Designing a minibinder against a Gloeothece pentapeptide repeat protein

The target was a pentapeptide repeat protein from Gloeothece, possibly a single domain of it. The site lay mostly along its loops, with a helical patch near the N-terminus.

Target sequence: MNKNHLYILQKGTNIWNSWIEENPQLEIDLRGIYGLNLDLQGINLEKADLRGSYLVGAFLEGANLVGANLSGVDLKGANLNNANLTDAHLVGSNLREVNLKGALLTRAFLNGVYLNAANLDESDLRQADLRGAILEGASMTNANLREADLRRCQFEGANLEGSLLIDAILQDQGQDHLIIWENFYNNSNTVESKPEENLVAQNLSHLKTLAQNAC

The starting minibinder, 92 residues long, could not be placed reliably on the target: MEIIMLDEEEYRSFLIINAFRTGMIFAQYYDYSEEETKERVEARLEDLLVDDVDEETFEKLFDEALEVLEENKDSDIDEKEEKIDKALKKIL

Computed backbone of the complex, before any changes:
Amino acid sequence: MNKNHLYILQKGTNIWNSWIEENPQLEIDLRGIYGLNLDLQGINLEKADLRGSYLVGAFLEGANLVGANLSGVDLKGANLNNANLTDAHLVGSNLREVNLKGALLTRAFLNGVYLNAANLDESDLRQADLRGAILEGASMTNANLREADLRRCQFEGANLEGSLLIDAILQDQGQDHLIIWENFYNNSNTVESKPEENLVAQNLSHLKTLAQNAC
Amino acid sequence: MEIIMLDEEEYRSFLIINAFRTGMIFAQYYDYSEEETKERVEARLEDLLVDDVDEETFEKLFDEALEVLEENKDSDIDEKEEKIDKALKKIL
Repeated sequence: MNKNHLYILQKGTNIWNSWIEENPQLEIDLRGIYGLNLDLQGINLEKADLRGSYLVGAFLEGANLVGANLSGVDLKGANLNNANLTDAHLVGSNLREVNLKGALLTRAFLNGVYLNAANLDESDLRQADLRGAILEGASMTNANLREADLRRCQFEGANLEGSLLIDAILQDQGQDHLIIWENFYNNSNTVESKPEENLVAQNLSHLKTLAQNAC
Repeated sequence: MEIIMLDEEEYRSFLIINAFRTGMIFAQYYDYSEEETKERVEARLEDLLVDDVDEETFEKLFDEALEVLEENKDSDIDEKEEKIDKALKKIL
């Protein structure tokens, strides 16, 4: 834990971002920081170590968190709208009620995270590791879940309308390449009255069945 | 903006409590056995790079957290978390 990094962070995001640009090789150590409703909008925390930090209600809209270590962070209710979390480590974090709309979560490590009632609409979750994540009541409309690992996820009440699930992993079957309820959905390609409602209901019901059976 | 940094002992305690809180509430949600619950908490400790919790301390924390969760089975997650945190802080 580095007190100098904390002192610079306390000077605000503009000073912080300028300092990061001048010190691109610096390893940022912000482990165990504690703050409520922090204004961190647009902050550059690329590859920063934030493990065990308390960031409930933080404003992180548009933040750069690429490759950041957020394992064990409490982010309940934070605003991460359009944040870049590509390659971020979020294992064991509390993401309940977070706003991740439009966020980039490509290859993020989300094993065993709480995402209850989170907003993941329009997010990019390609190749994300979501094993054992709790997505109860989450909104994931138009999310890109291609190649995501969804084994042992809980989707009760989740909204997956318009999401892409091609090559997503839904069950343990040796070679982790299964199953594509999105391919089932797309291959059904029947145009009917109100097809979107029927296809969404079928997709959600099928995903719930697979998630339950994978337990 | 007001930001605090935990000292080393507070940070270690925060990570340990996080592992038990998140692992045990998750296991209760999925109705895991006691053995499976312990394995999940141990895995979270490893993910947080906490490697200095001896077996006696682990069992004490586990039994306390399990008792809290059983007494508060019908409570919401926030209440369960608060009560686990308070109980485990007394041990740590």

Every structure and outcome here is a computer's prediction, not a laboratory measurement. Each step mutated the current lead and was judged against it.

Step 1. F14G + Y30F was predicted to be tolerated, with no real change. Binder Phe30 rested against target Arg152, while Gly14, lacking a side chain, made no lasting contact. The starting design remained the lead.

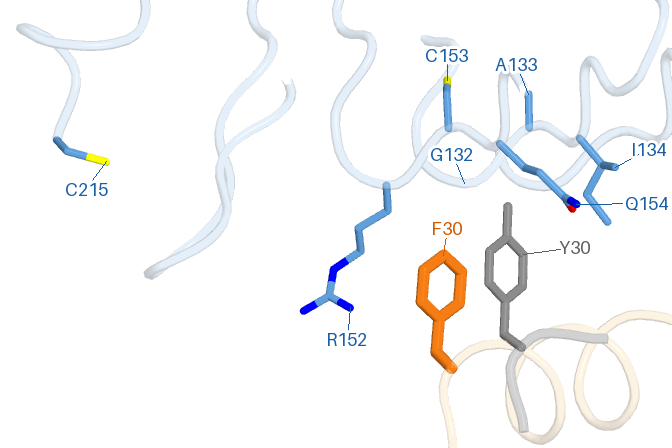
Y30F near target Gly132, Ile134 and Arg152, with the old side chain gray, the new one orange and the target's residues blue. Each close-up shows one of several predicted models, with close polar atoms joined by dashes; the discussion ignores those that don't recur across predictions.

Step 2. I4Y + Y30H outperformed the start in silico and became the current lead. Binder Tyr4 lay against target Tyr34, their backbones hydrogen bonded, and binder His30 met target Gly132. Pairing aromatic residues may have helped anchor the binder's N-terminal loop, though neither mutation was tried alone.

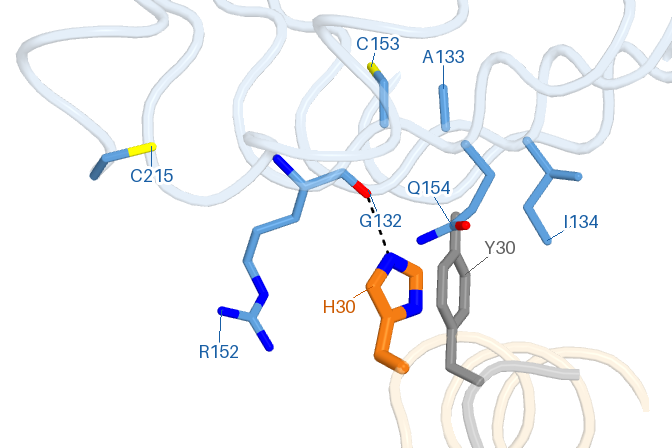
Y30H beside target Gly132, Ile134, Arg152 and Gln154.

Step 3. Y11E + E81Q was a large predicted loss and left the placement uncertain. In the lead, binder Tyr11 nestled among target Met1, Arg31, Gly32 and Gly52 and hydrogen bonded to the Arg51 backbone. Binder Glu81 formed a salt bridge with target Arg96. Losing the ring, the charge pair or both could have been responsible.

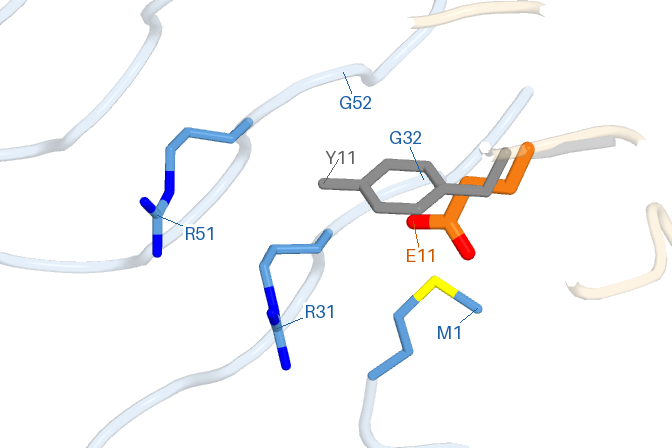
Y11E, laid onto the earlier design's pose, near target Met1, Arg31 and Arg51.

Step 4. Y11Q + L49Q underperformed the current lead in silico, again without a dependable binding mode. Glutamine can hydrogen bond but lacks tyrosine's broad face, which probably suits the target's exposed glycines. Binder Leu49, which had leaned on target Arg51, was also replaced, so the cause was unclear.

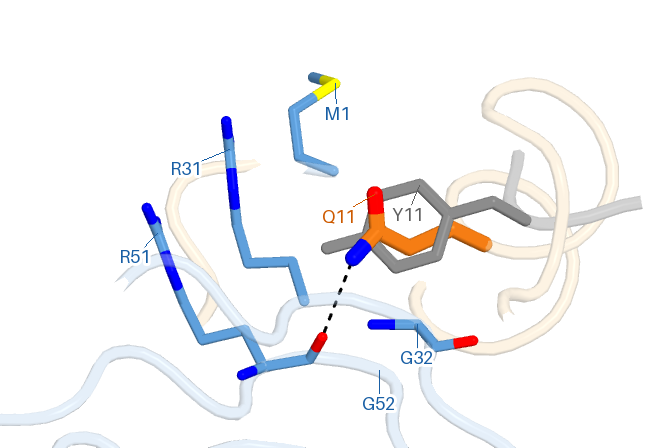
Y11Q among target Arg31, Gly32, Arg51 and Gly52.

Step 5. L6H + Y11E + L49Y was predicted to be severely damaging, and the binder could not be positioned reliably. Binder Leu6 had touched target Tyr34 and shared a backbone hydrogen bond with Gly32. Its replacement and that of Leu49 may have mattered, but Y11E was common to this loss and step 3.

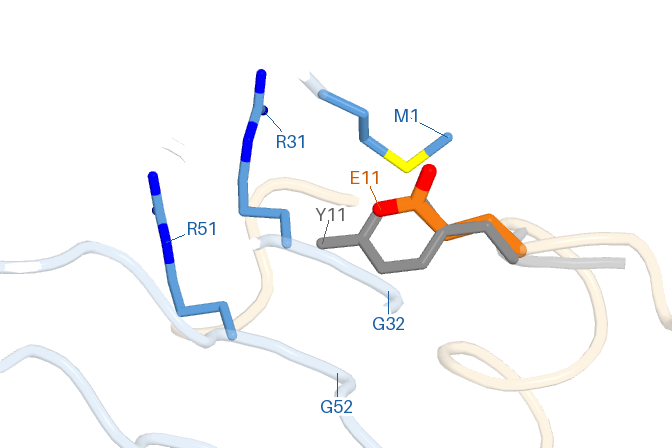
Y11E, overlaid on the earlier design's pose, beside target Gly32, Arg51 and Gly52.

Step 6. L6N + I77Q was predicted to weaken binding sharply, leaving no trustworthy placement. Binder Leu6 had sat against target Tyr34, and binder Ile77 against target Arg96. Polar amides are probably poor substitutes where hydrocarbon covers a ring or an arginine's stem.

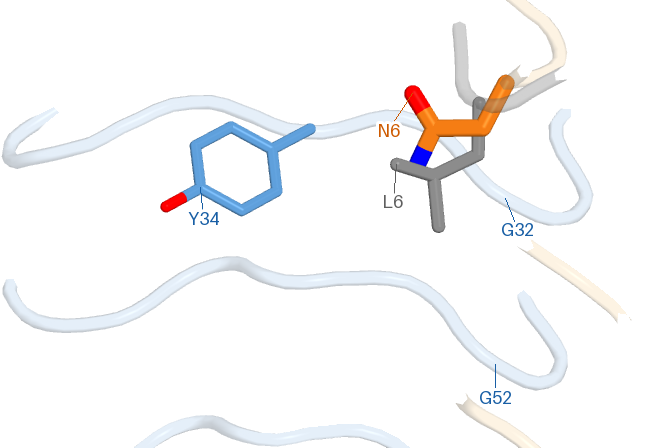
L6N, laid onto the earlier design's pose, near target Gly32 and Tyr34.

Step 7. M1L + N18Y left predicted binding about level and was not kept. Binder Met1 had only grazed target Leu38, whereas Leu1 reached Leu9, Gln10 and Gly12, with a backbone hydrogen bond to Gln10. Binder Tyr18 traded asparagine's hydrogen bond to the target Gly72 backbone for bonds to those of Gly92 and Asn94. The richer contacts brought no evident benefit.

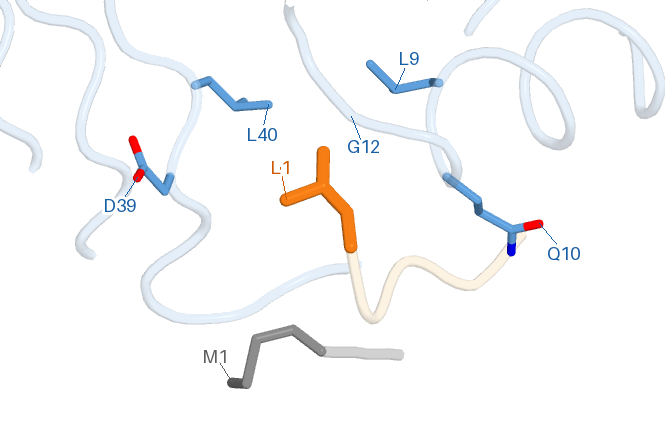
M1L, with the old binder laid onto the new pose, near target Leu9, Gln10 and Gly12.

Step 8. F26H was a predicted gain and joined the current lead. Like phenylalanine, binder His26 touched target Gly112 and hydrogen bonded to Tyr114 through its backbone. It also bonded to the target Gly132 backbone and, along with binder His30, now contacted Ile134. A ring with polar nitrogens seemed to suit this exposed backbone better than a purely hydrocarbon one.

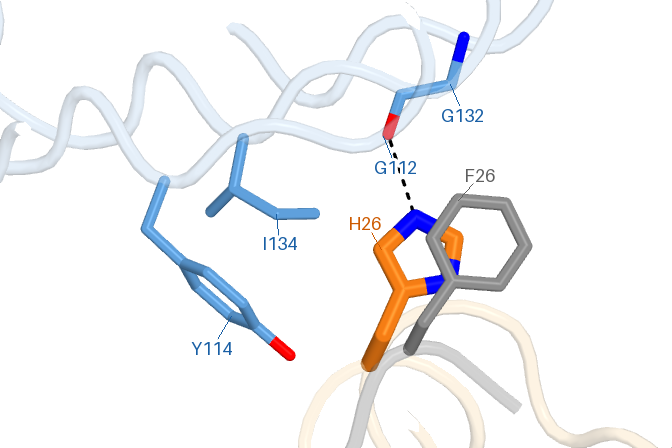
F26H among target Gly112, Tyr114, Gly132 and Ile134.

Step 9. I3L made essentially no difference in silico, so the lead stood. Either side chain fitted against target Leu6, Leu9, Gln10, Ile33 and Leu38, keeping a backbone hydrogen bond to Gln10. This greasy patch apparently accepted both shapes.

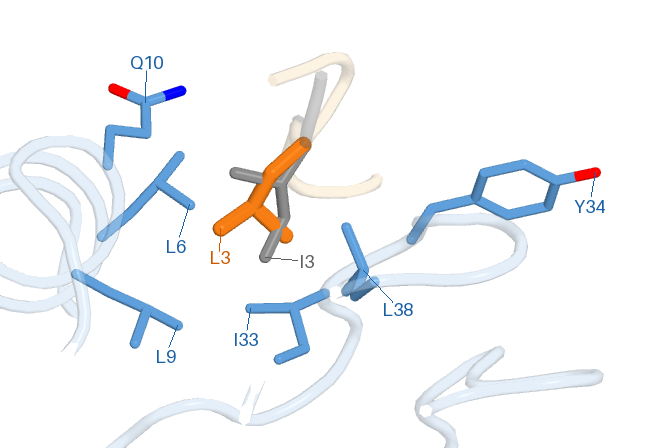
I3L beside target Leu6, Leu9, Ile33 and Leu38.

Step 10. T22N + E39F was predicted to be advantageous, and both were carried forward. Binder Asn22 kept threonine's contact and backbone hydrogen bond with target Tyr114, and position 39 had no consistent target partner before or after. Binder Arg44 gained a hydrogen bond to the target Gly92 backbone, but the mutated residues' own contacts did not explain the gain.

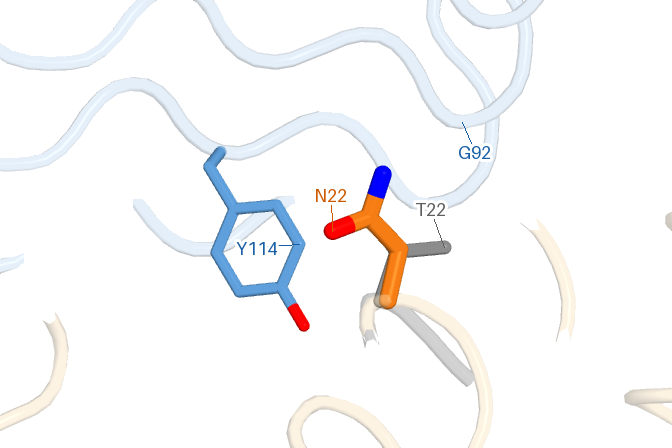
T22N near target Gly92 and Tyr114.

Step 11. Y11H + R40F fell far short of the current lead in silico. Binder His11 kept most of tyrosine's contacts and added a hydrogen bond to the target Gly52 backbone, but no longer lay against Arg51. R40F removed a like-charge encounter with target Arg152. Elsewhere, binder His26 lost target Gly112 and Ile134, and binder His30 lost a hydrogen bond to target Gln154. Either mutation might have unsettled the helix.

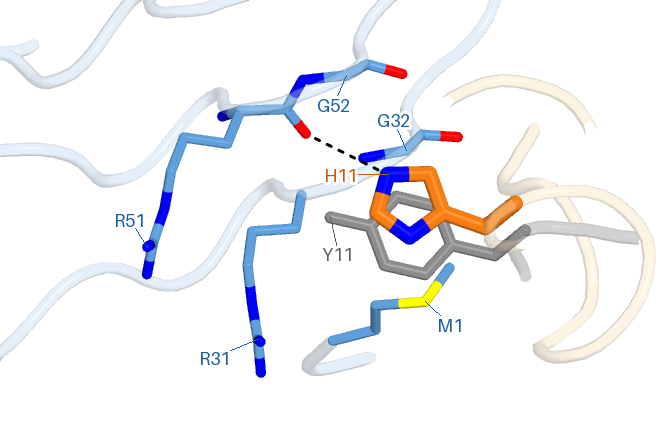
Y11H among target Met1, Arg31, Arg51 and Gly52.

Step 12. I3L + A43G + E81F was predicted to strengthen binding and became the current lead. Binder Leu3 kept the same partners, and position 43 still had none. Binder Phe81 exchanged the salt bridge with target Arg96 for contact with Asn94, Arg96 and Tyr114, plausible neighbors for a flat ring. Binder Asn18 and Asn22 now bonded to the target Gly92 backbone, and binder Arg40 no longer crowded target Arg152. I3L alone had been neutral, but the other mutations could not be separated.

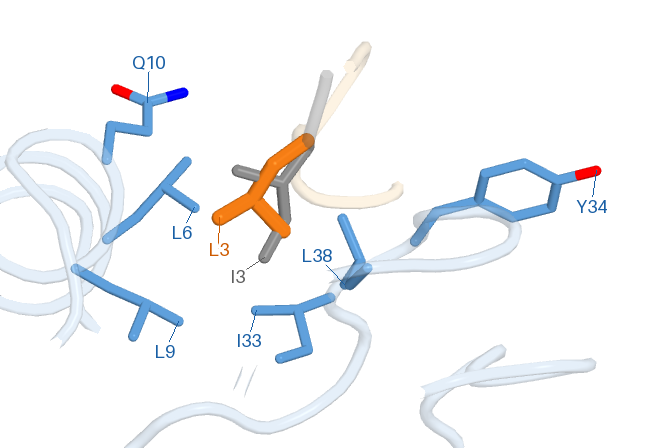
I3L against target Leu6, Leu9, Gln10, Ile33 and Leu38.

Step 13. L3R alone produced a large predicted loss, and the model could no longer place the binder with confidence. Leucine had covered target Leu6, Leu9, Ile33 and Leu38. Burying a long, charged side chain there was probably too costly.

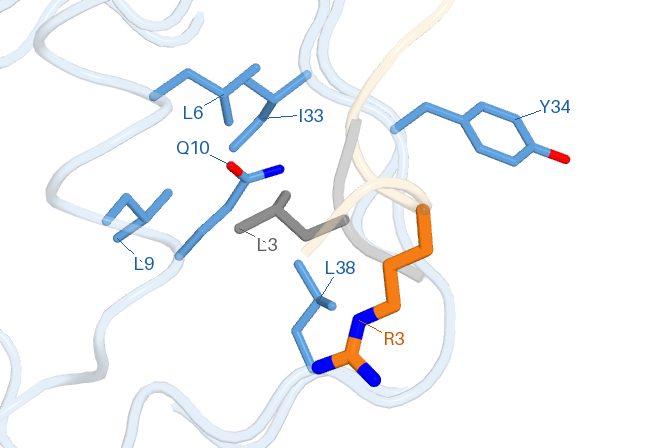
L3R near target Leu6, Leu9, Ile33 and Leu38.

Step 14. Y32L + I77L underperformed in silico. Binder position 32 stayed clear of the target, while Leu77 kept target Arg96 but lost Tyr114. Binder Asn18 also switched its hydrogen bond from target Gly92 to Gly72. Isoleucine's branching may have fitted better, though Y32L could have affected the binder's own fold.

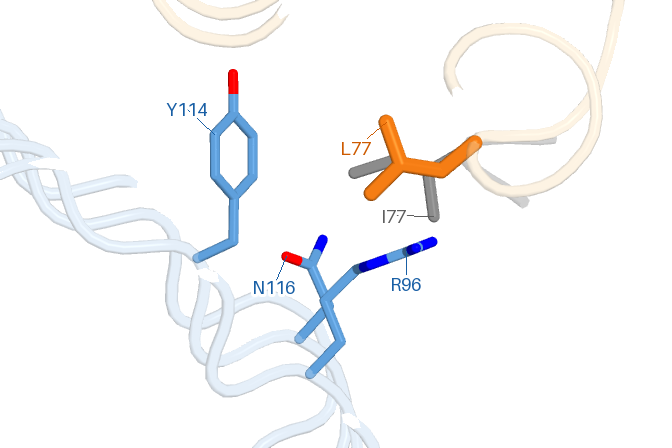
I77L beside target Arg96, Tyr114 and Asn116.

Step 15. Y29K + D47E was predicted to be damaging. Binder Lys29 formed a salt bridge with target Glu136 but gave up tyrosine's hydrogen bonds to Asn116 and Glu136. Binder Glu47 added a hydrogen bond to target Ser71, while binder Arg40 again approached target Arg152. The new polar contacts apparently did not repay what was lost.

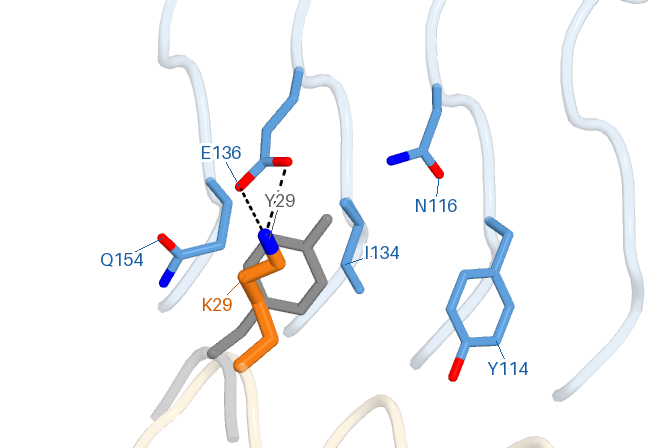
Y29K near target Asn116, Ile134, Glu136 and Gln154.

Step 16. N18I + Y29K + F81R was predicted to weaken binding greatly. Binder Ile18 could not make asparagine's hydrogen bond to target Gly92, and Lys29 again swapped tyrosine's bonds for a salt bridge. Binder Arg81 paired with target Asp74 but sat near the like-charged Arg96, giving up phenylalanine's contacts. Binder Leu6 and Tyr11 lost contacts too, so no single cause stood out.

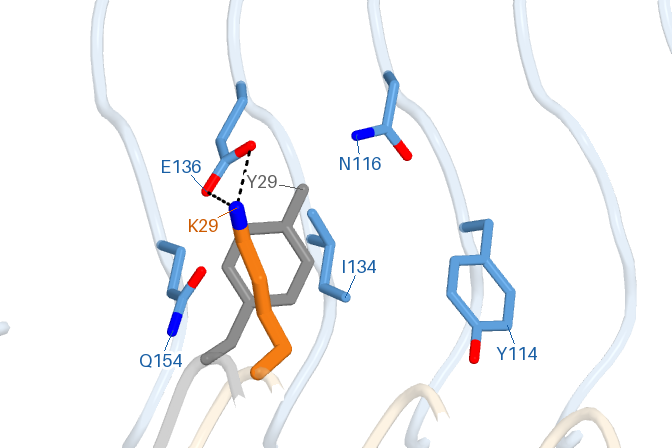
Y29K among target Tyr114, Asn116, Glu136 and Gln154.

The best design came from step 12 and carried I3L + I4Y + T22N + F26H + Y30H + E39F + A43G + E81F. It far outperformed the start in silico, with a confidently modelled interface.

Final sequence: MELYMLDEEEYRSFLIINAFRNGMIHAQYHDYSEEETKFRVEGRLEDLLVDDVDEETFEKLFDEALEVLEENKDSDIDEKFEKIDKALKKIL

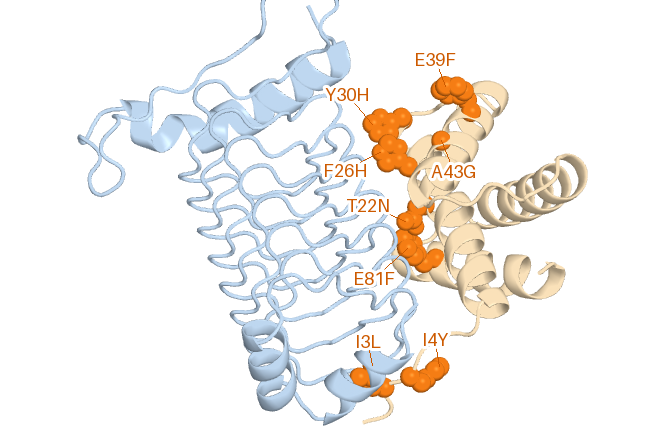
The final complex, target pale blue and binder pale orange, with side chains that differ from the start as orange spheres.

The predictions favored a binder whose N-terminal loop put leucine or isoleucine at position 3, on the target's hydrophobic patch, with Tyr4 and Leu6 against target Tyr34. Along the first helix, they favored Tyr11 by target Gly32 and Arg51, Asn18 and Asn22 bonding to the target Gly92 backbone, and His26 bonding to that of Gly132. Binder Tyr29 bridged target Asn116 and Glu136, with His30 beside Arg152 and Gln154. In the last helix, binder Ile77 and Phe81 covered target Arg96 and Tyr114, while Asp78 paired with target Lys76 and Arg96.

The clearest thing to avoid was arginine at binder position 3. Designs that replaced Leu6, Tyr11, Tyr29 or Ile77, or put arginine at 81, also fared worse in silico, though always with other mutations present. Overall, the predictions favored well-fitted rings, hydrophobic contacts and hydrogen bonds to exposed backbone over new salt bridges made at their expense.